The target is a NUDIX domain-containing protein from Bacillaceae.

Target sequence: MIKVKALGLLFRELEMLVEAYYGKHSKGFGSYYRPLGGNIEVGEHSKETVVREFEEELGIDVNVNQYITCLENRFQIGEEWSHEMIQLYTVSFSEAKYYEKETYSFLEHDAVAKWISIKDVVDGNIHCYPNGLGTVLKRMTTQDK

Starting minibinder: MKEELRKEAVKEVLKKLKEFKESGKYSKEIIGEEVYKIMEKIKGRLKKKDQVEINEELDKIVKEFLQ

Predicted starting complex, target first:
Amino acid sequence: MIKVKALGLLFRELEMLVEAYYGKHSKGFGSYYRPLGGNIEVGEHSKETVVREFEEELGIDVNVNQYITCLENRFQIGEEWSHEMIQLYTVSFSEAKYYEKETYSFLEHDAVAKWISIKDVVDGNIHCYPNGLGTVLKRMTTQDK
Amino acid sequence: MKEELRKEAVKEVLKKLKEFKESGKYSKEIIGEEVYKIMEKIKGRLKKKDQVEINEELDKIVKEFLQ
């Protein structure tokens, strides 16, 4: 089964908002991270998915700013293939006050979002999924503004 | 209580890393499995926020050992 997902990249200065995980992952053991988002539902545009997921998970409204790209990710867990198509957007919180937290507890399950360094993701110092995200972030941060 | 569990986890990780250094028989994967086992023993007595903080501290300790 090919999964279709949408993720929102939310930046604060040189940091980005991600969900924190701990355990086994494709590149080892320890902490790993992922931007917020989720599965695209039938009848839903992927930008709507991002808004819905932030509201469901954090209770916070976001604006979708720019479509970035679609990442295609193929990997094996044991003998089973996983295949994902991931729409990436930049997003921003609707109000400045929402940027002031250092951690965000999810509303409906025992999970935490936090800020991590974009540079650490790009440099490979921390593991942030999906694969290919570091390259996207590097391209975005090296563009002449 | 959180502080006691954090200190215990750090102490156990440092003890394991010393054993690995002395034996010379380790890999990133082997170290990762041992640290994971240590955290599994205590995580049920920690809030998720506190687990994340301790995990990140342990990651730094292991990273320094591997350098």
């Amino acid at each position: 089964m090919i999964k279709v997902k949408a993720l929102g990249l939310l930046f604060r200065e040189l940091e980005m908002l991600v969900e924190a995980y701990y355990g086994k992952h494709s590149k080892g053991f320890g902490s790993y991270y992922r931007p917020l988002g989720g599965n695209i539902e039938v009848g839903e545009h992927s930008k709507e998915t991002v808004v819905r997921e932030f509201e469901e998970e954090l209770g916070i409204d976001v604006n979708v700013n720019q479509y970035i790209t679609c990442l295609e990710n193929r990997f094996q867990i044991g003998e089973e293939w996983s295949h994902e198509m991931i729409q990436l957007y930049t997003v921003s919180f609707s109000e400045a006050k929402y940027y002031e937290k250092e951690t965000y507890s999810f509303l409906e399950h025992d999970a935490v979002a936090k800020w991590i360094s974009i540079k650490d993701v790009v440099d490979g110092n921390i593991h942030c999924y999906p694969n290919g995200l570091g390259t996207v972030l590097k391209r975005m941060t090296t563009q002449d503004k | 209580m959180k502080e006691e569990l954090r200190k215990e986890a750090v102490k156990e990780v440092l003890k394991k890393l010393k054993e690995f250094k002395e034996s010379g028989k380790y890999s990133k994967e082997i170290i990762g499995e041992e640290v994971y086992k240590i955290m599994e023993k205590i995580k049920g007595r920690l809030k998720k926020k506190d687990q994340v903080e301790i995990n990140e501290e342990l990651d730094k300790i292991v990273k320094e050992f591997l350098q």

Every structure and binding outcome described here is computed rather than measured.

What does N55D do to affinity, given that N55 on the binder's helix 3 rests against target Y22?

It lowers predicted affinity, so the starting design remains the parent sequence. The variant has no reliable placement on the target. Aspartate is about the size of asparagine, which suggests that the trouble is a negative charge beside the aromatic ring.

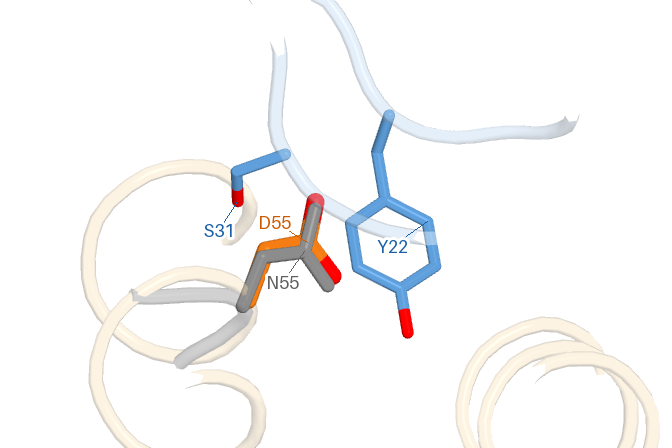
N55D beside target Y22 and S31, with the old side chain gray, the new one orange and target residues blue. Throughout, dashed lines are the polar contacts of just the one model drawn; only those that persist from model to model count as bonds in the text.

What is the binding consequence of N55A, which shortens that same neighbour of target Y22?

Predicted binding is essentially unaltered, and the parent sequence stays. Alanine still meets Y22, so the asparagine's amide appears dispensable.

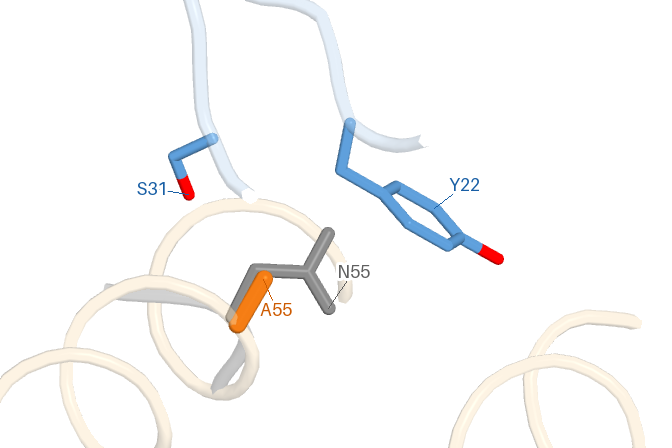
N55A with target Y22 and S31.

Binder G32 and V35 graze target F29 and Y22 respectively, and binder D59 hydrogen-bonds to the side chain and backbone of target S31. Can I order G32Y+V35N+D59S without losing binding?

No, predicted binding drops sharply, and no convincing complex forms. Serine may be too short to replace D59, or tyrosine may crowd F29, but this step cannot separate the causes.

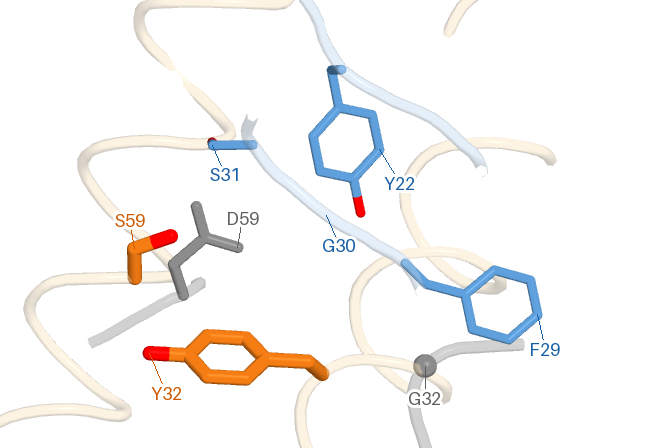
D59S and G32Y with target Y22, F29, G30 and S31.

On helix 3, binder E56 hydrogen-bonds to target Y33 and forms a salt bridge with target K114. What does E56L do to affinity?

It greatly lowers predicted affinity, leaving the binder's position uncertain. Leucine can neither accept a hydrogen bond nor pair with lysine's charge, which probably explains the loss.

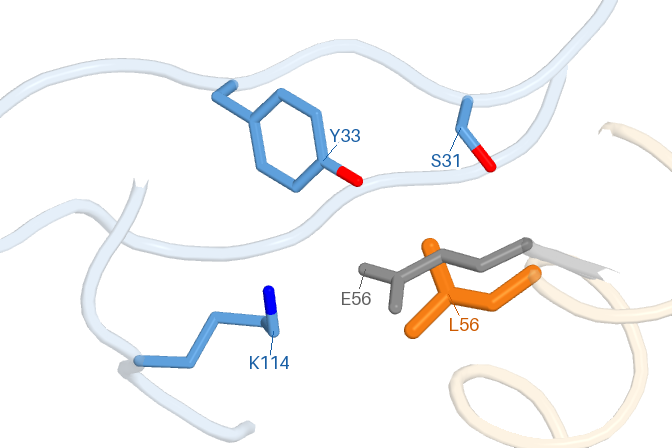
E56L with target S31, Y33 and K114.

How would you summarise the effect of K49E, at a helix 3 lysine that only brushes target V112?

Predicted binding is enhanced, and K49E enters the parent sequence. The glutamate lies against V112 and hydrogen-bonds to target T103 and S105. Their hydroxyl groups plausibly suit a carboxylate, giving a loosely engaged position something to hold.

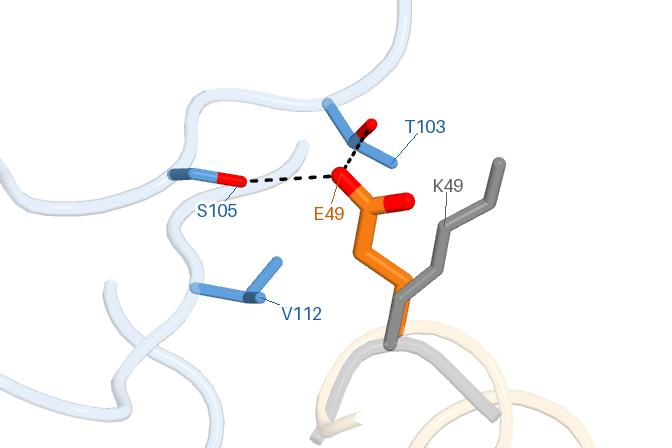
K49E with target T103, S105 and V112.

Can I order N55L, replacing the asparagine against target Y22, and keep binding?

Yes, binding is predicted to hold steady, though the substitution is not carried forward. Leucine keeps the Y22 contact and binder V35 joins it, while binder D59 loses its hydrogen bond to the side chain of target S31. The gain and loss may cancel.

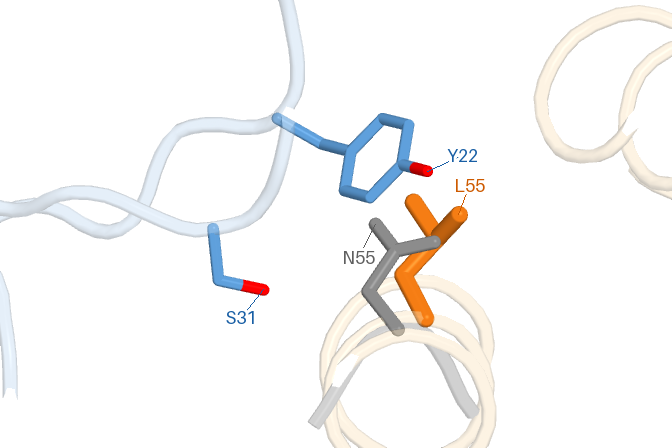
N55L with target Y22 and S31.

What does K25N, at a binder loop position with no lasting target contact, do to affinity?

It leaves predicted affinity about the same, and the parent sequence stands. The asparagine also stays clear of the target. A salt bridge appears between binder E29 and target K24, without evident benefit.

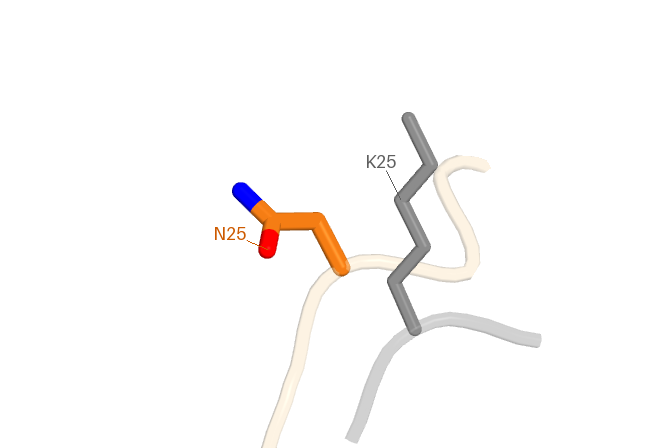
K25N, with no target residue near enough to draw.

Binder E33 leans on target F29, binder Y36 on target Y22, G23 and F29, and binder E49 engages target T103, S105 and V112. What follows for binding from E33K+Y36K+E49N?

Predicted binding is much reduced, with no dependable bound arrangement. Two new lysines may fit this largely aromatic patch poorly, and asparagine may not reach the glutamate's partners, but no single substitution can be blamed.

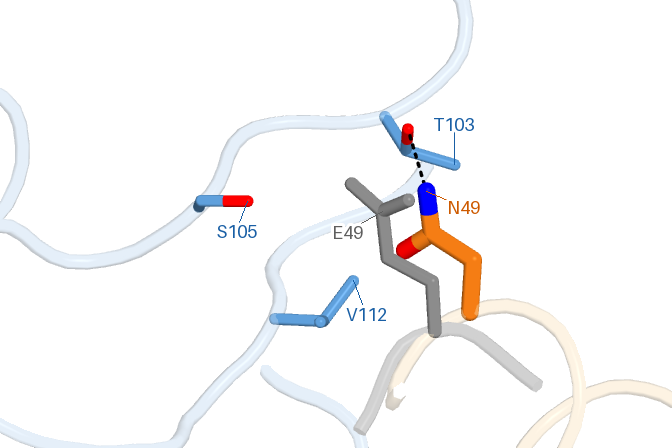
E49N with target T103, S105 and V112.

Binder I42, on helix 2, makes no persistent contact with the target. Can I order I42V without sacrificing binding?

Yes, binding is expected to stay level, and the parent sequence keeps I42. Valine makes no lasting contact either, so trimming a carbon here seems to matter little.

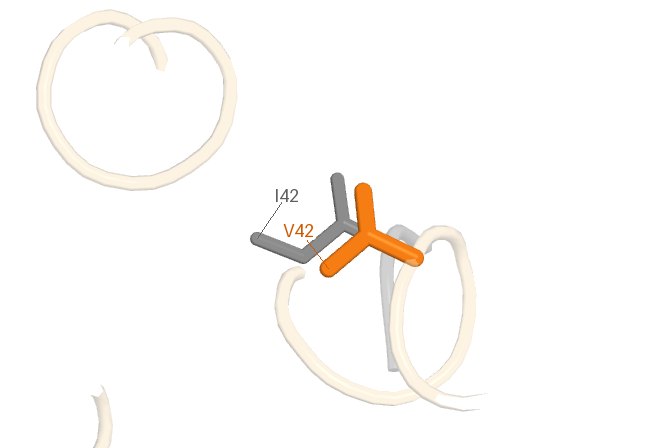
I42V, with no target residue within drawing range.

Binder A9 in helix 1 and loop residues K25 and S27 all lack regular target contacts. What does A9V+K25N+S27T do to affinity?

It raises predicted affinity, and all three join the parent sequence. None of the new residues engages the target, so contacts do not explain the gain. K25N alone is neutral, which points to the other substitutions or to the combination.

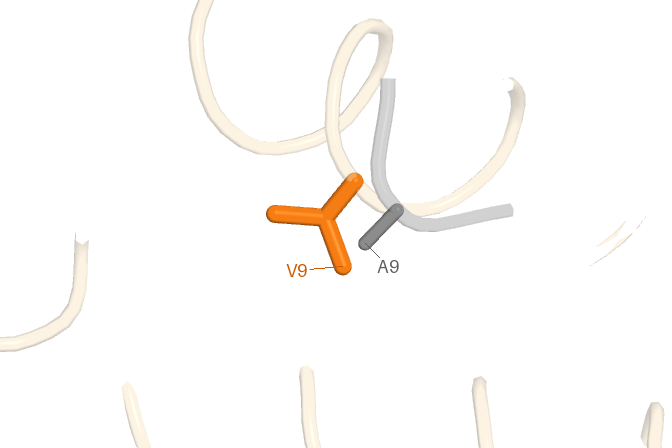
A9V, with no target residue close enough to show.

What is the consequence of E56K, at the glutamate that bonds with target Y33 and K114?

Modelled binding is severely reduced, and the variant finds no settled position. Reversing the charge probably turns attraction to K114 into repulsion, and it also removes the hydrogen-bond acceptor for Y33.

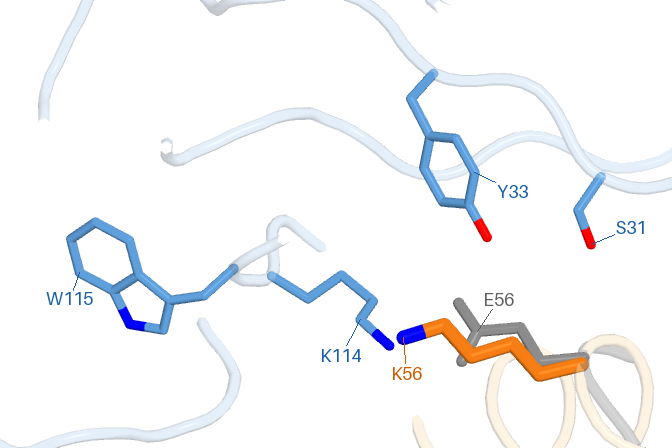
E56K laid onto the parent sequence's pose, with target S31, Y33, K114 and W115.

Can I order G32N, at the helix 2 glycine that skims target F29, without worrying about binding?

No, predicted binding falls steeply. Asparagine does press against F29, but binder E33 loses its contact with that ring and binder Y36 loses target Y22. A side chain here may prop the helix away from the surface, so that a new contact costs more than it brings.

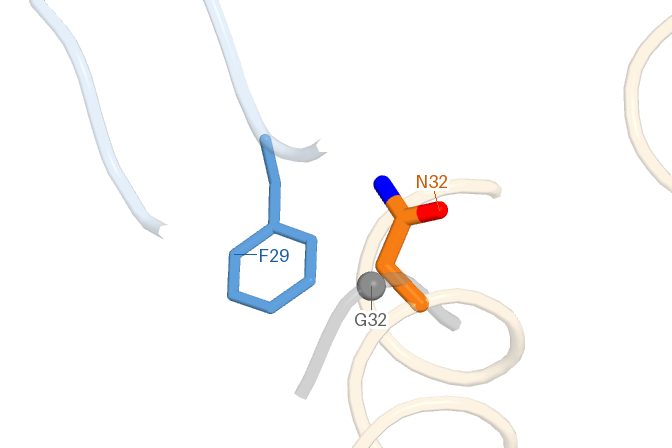
G32N with target F29.

Binder G32 and L58 lightly touch target F29 and Y22 respectively, while binder E49 now hydrogen-bonds to target S105 and rests on V112. How does G32A+E49A+L58V affect affinity?

It lowers predicted affinity a great deal. A32 still only grazes F29, A49 gives up the hydrogen bond and scarcely reaches V112, and V58 has no stable contact. Binder D59 also loses its bond to the backbone of target S31. These losses may add up, though each substitution's share is unknown.

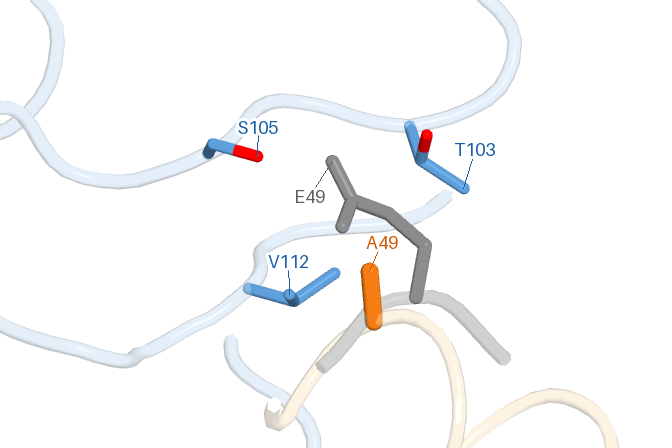
E49A with target T103, S105 and V112.

Binder V52 sits on target A20, with binder N55 against target Y22 and L58 just reaching it. How would you sum up V52D+N55Y+L58M?

Predicted binding is heavily reduced, and no clear docking emerges. Burying a charge against the nonpolar A20 is a plausible cause, although the bulky tyrosine or the methionine could contribute.

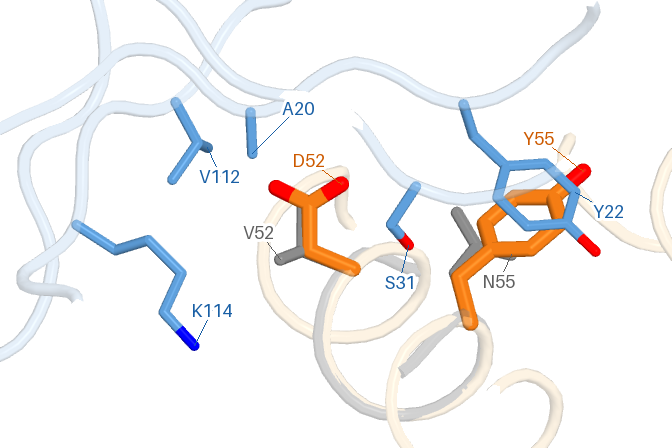
N55Y and V52D laid onto the parent sequence's pose, with target A20, Y22, S31, V112 and K114.

Can I order E49V, replacing the glutamate that bonds to target S105 and lies on V112, without losing binding?

Yes, binding is predicted to improve, and V49 passes into the parent sequence. Valine cannot make the side-chain hydrogen bond and settles against target T103 instead. A compact nonpolar contact may be worth more here than a bond that requires stripping water from a carboxylate.

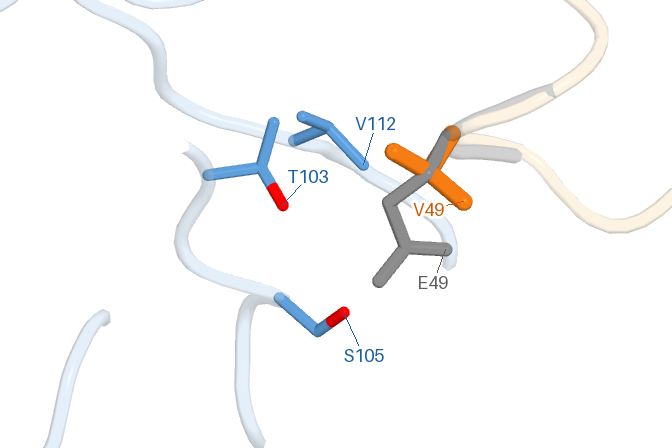
E49V with target T103, S105 and V112.

What does V35P, at a helix 2 valine in glancing contact with target Y22, do to affinity?

It raises predicted affinity, and the parent sequence takes it up. Proline itself only brushes Y22, but binder M39 now rests on that ring and binder D59 fits more closely against target S31. Proline often disrupts helices, yet here it may adjust helix 2 in a way that seats other residues better.

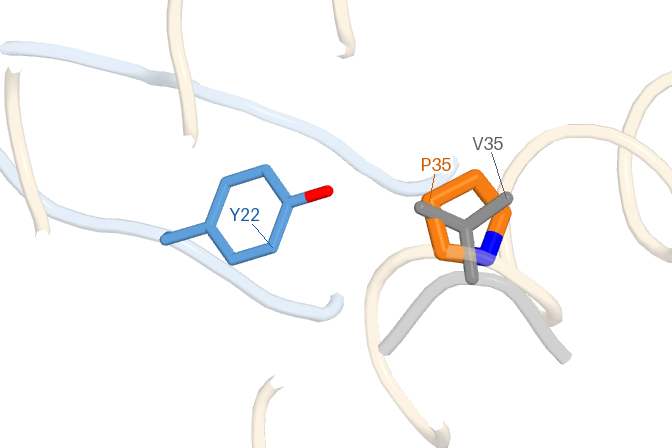
V35P with target Y22.

What does E56R mean for binding, where the glutamate pairs with target K114 and hydrogen-bonds to target Y33?

Predicted binding is far weaker, with no trustworthy placement. As with leucine and lysine, the likely cost is losing the carboxylate, and arginine's positive charge may also repel K114.

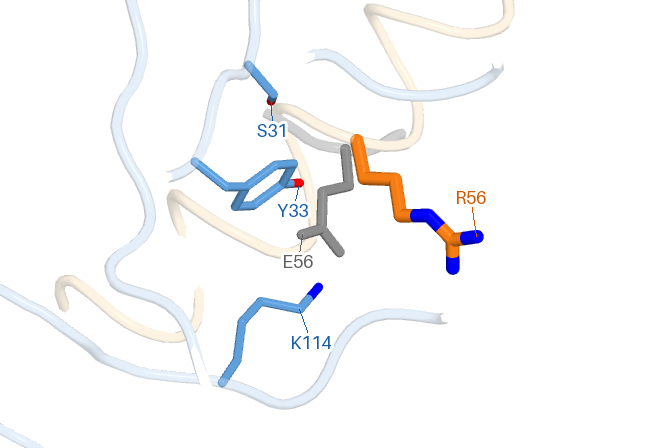
E56R with target S31, Y33 and K114.

Binder P35 grazes target Y22, binder N55 rests on it, and binder Y36 spans target Y22, G23 and F29. Can I order P35F+Y36R+N55R and retain binding?

No, binding is expected to drop greatly, and the complex is poorly defined. Losing the tyrosine ring, adding two long positive side chains and undoing the proline's influence could each matter, but their effects are not separated.

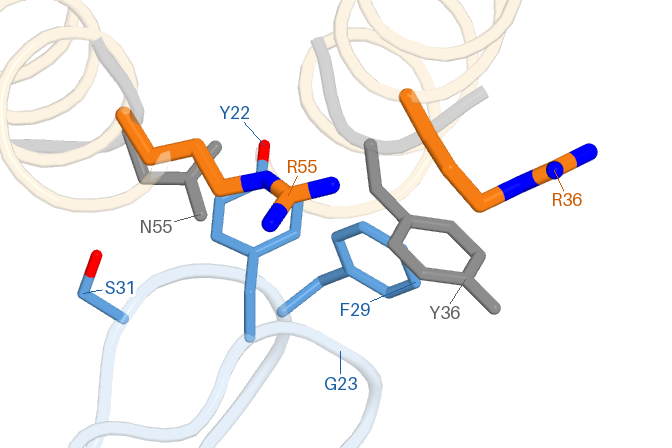
Y36R and N55R with target Y22, G23, F29 and S31.

Which design comes out best?

It is the starting design with A9V+K25N+S27T+V35P+K49V. Its predicted binding is far better than at the start, and its interface is modelled with confidence.

Final sequence: MKEELRKEVVKEVLKKLKEFKESGNYTKEIIGEEPYKIMEKIKGRLKKVDQVEINEELDKIVKEFLQ

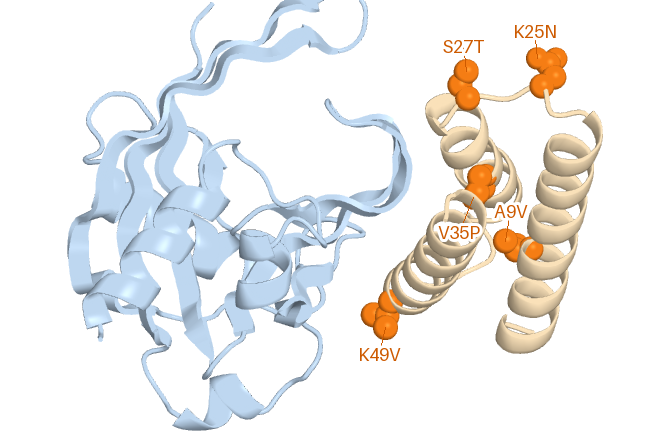
The final complex, with the target pale blue, the binder pale orange and side chains that differ from the start as orange spheres.

What does this target want from a binder?

On binder helix 3, the predictions favor glutamate at 56 for target Y33 and K114 over leucine, lysine or arginine. The best design also keeps D59 bonded to target S31, V52 on target A20, and K48 against target D110, A111 and V112, though none of these is tested alone. At binder position 49, valine beats glutamate, which beats lysine. Position 55, beside target Y22, accepts the uncharged asparagine, alanine and leucine.

On binder helix 2, the predictions favor a close fit to the target's aromatic patch. Binder E29 and E33 lie against target F29, binder Y36 spans target Y22, G23 and F29, and binder M39 meets Y22 once proline occupies 35. Glycine at 32 appears to leave room for that fit. Away from the interface, A9V+K25N+S27T helps as a group.

The predictions argue against removing the binder's negative charge at 56, adding one at 55, or enlarging G32. Aspartate at 52 and positive residues at 36 also look best avoided, although that evidence comes only from combined substitutions.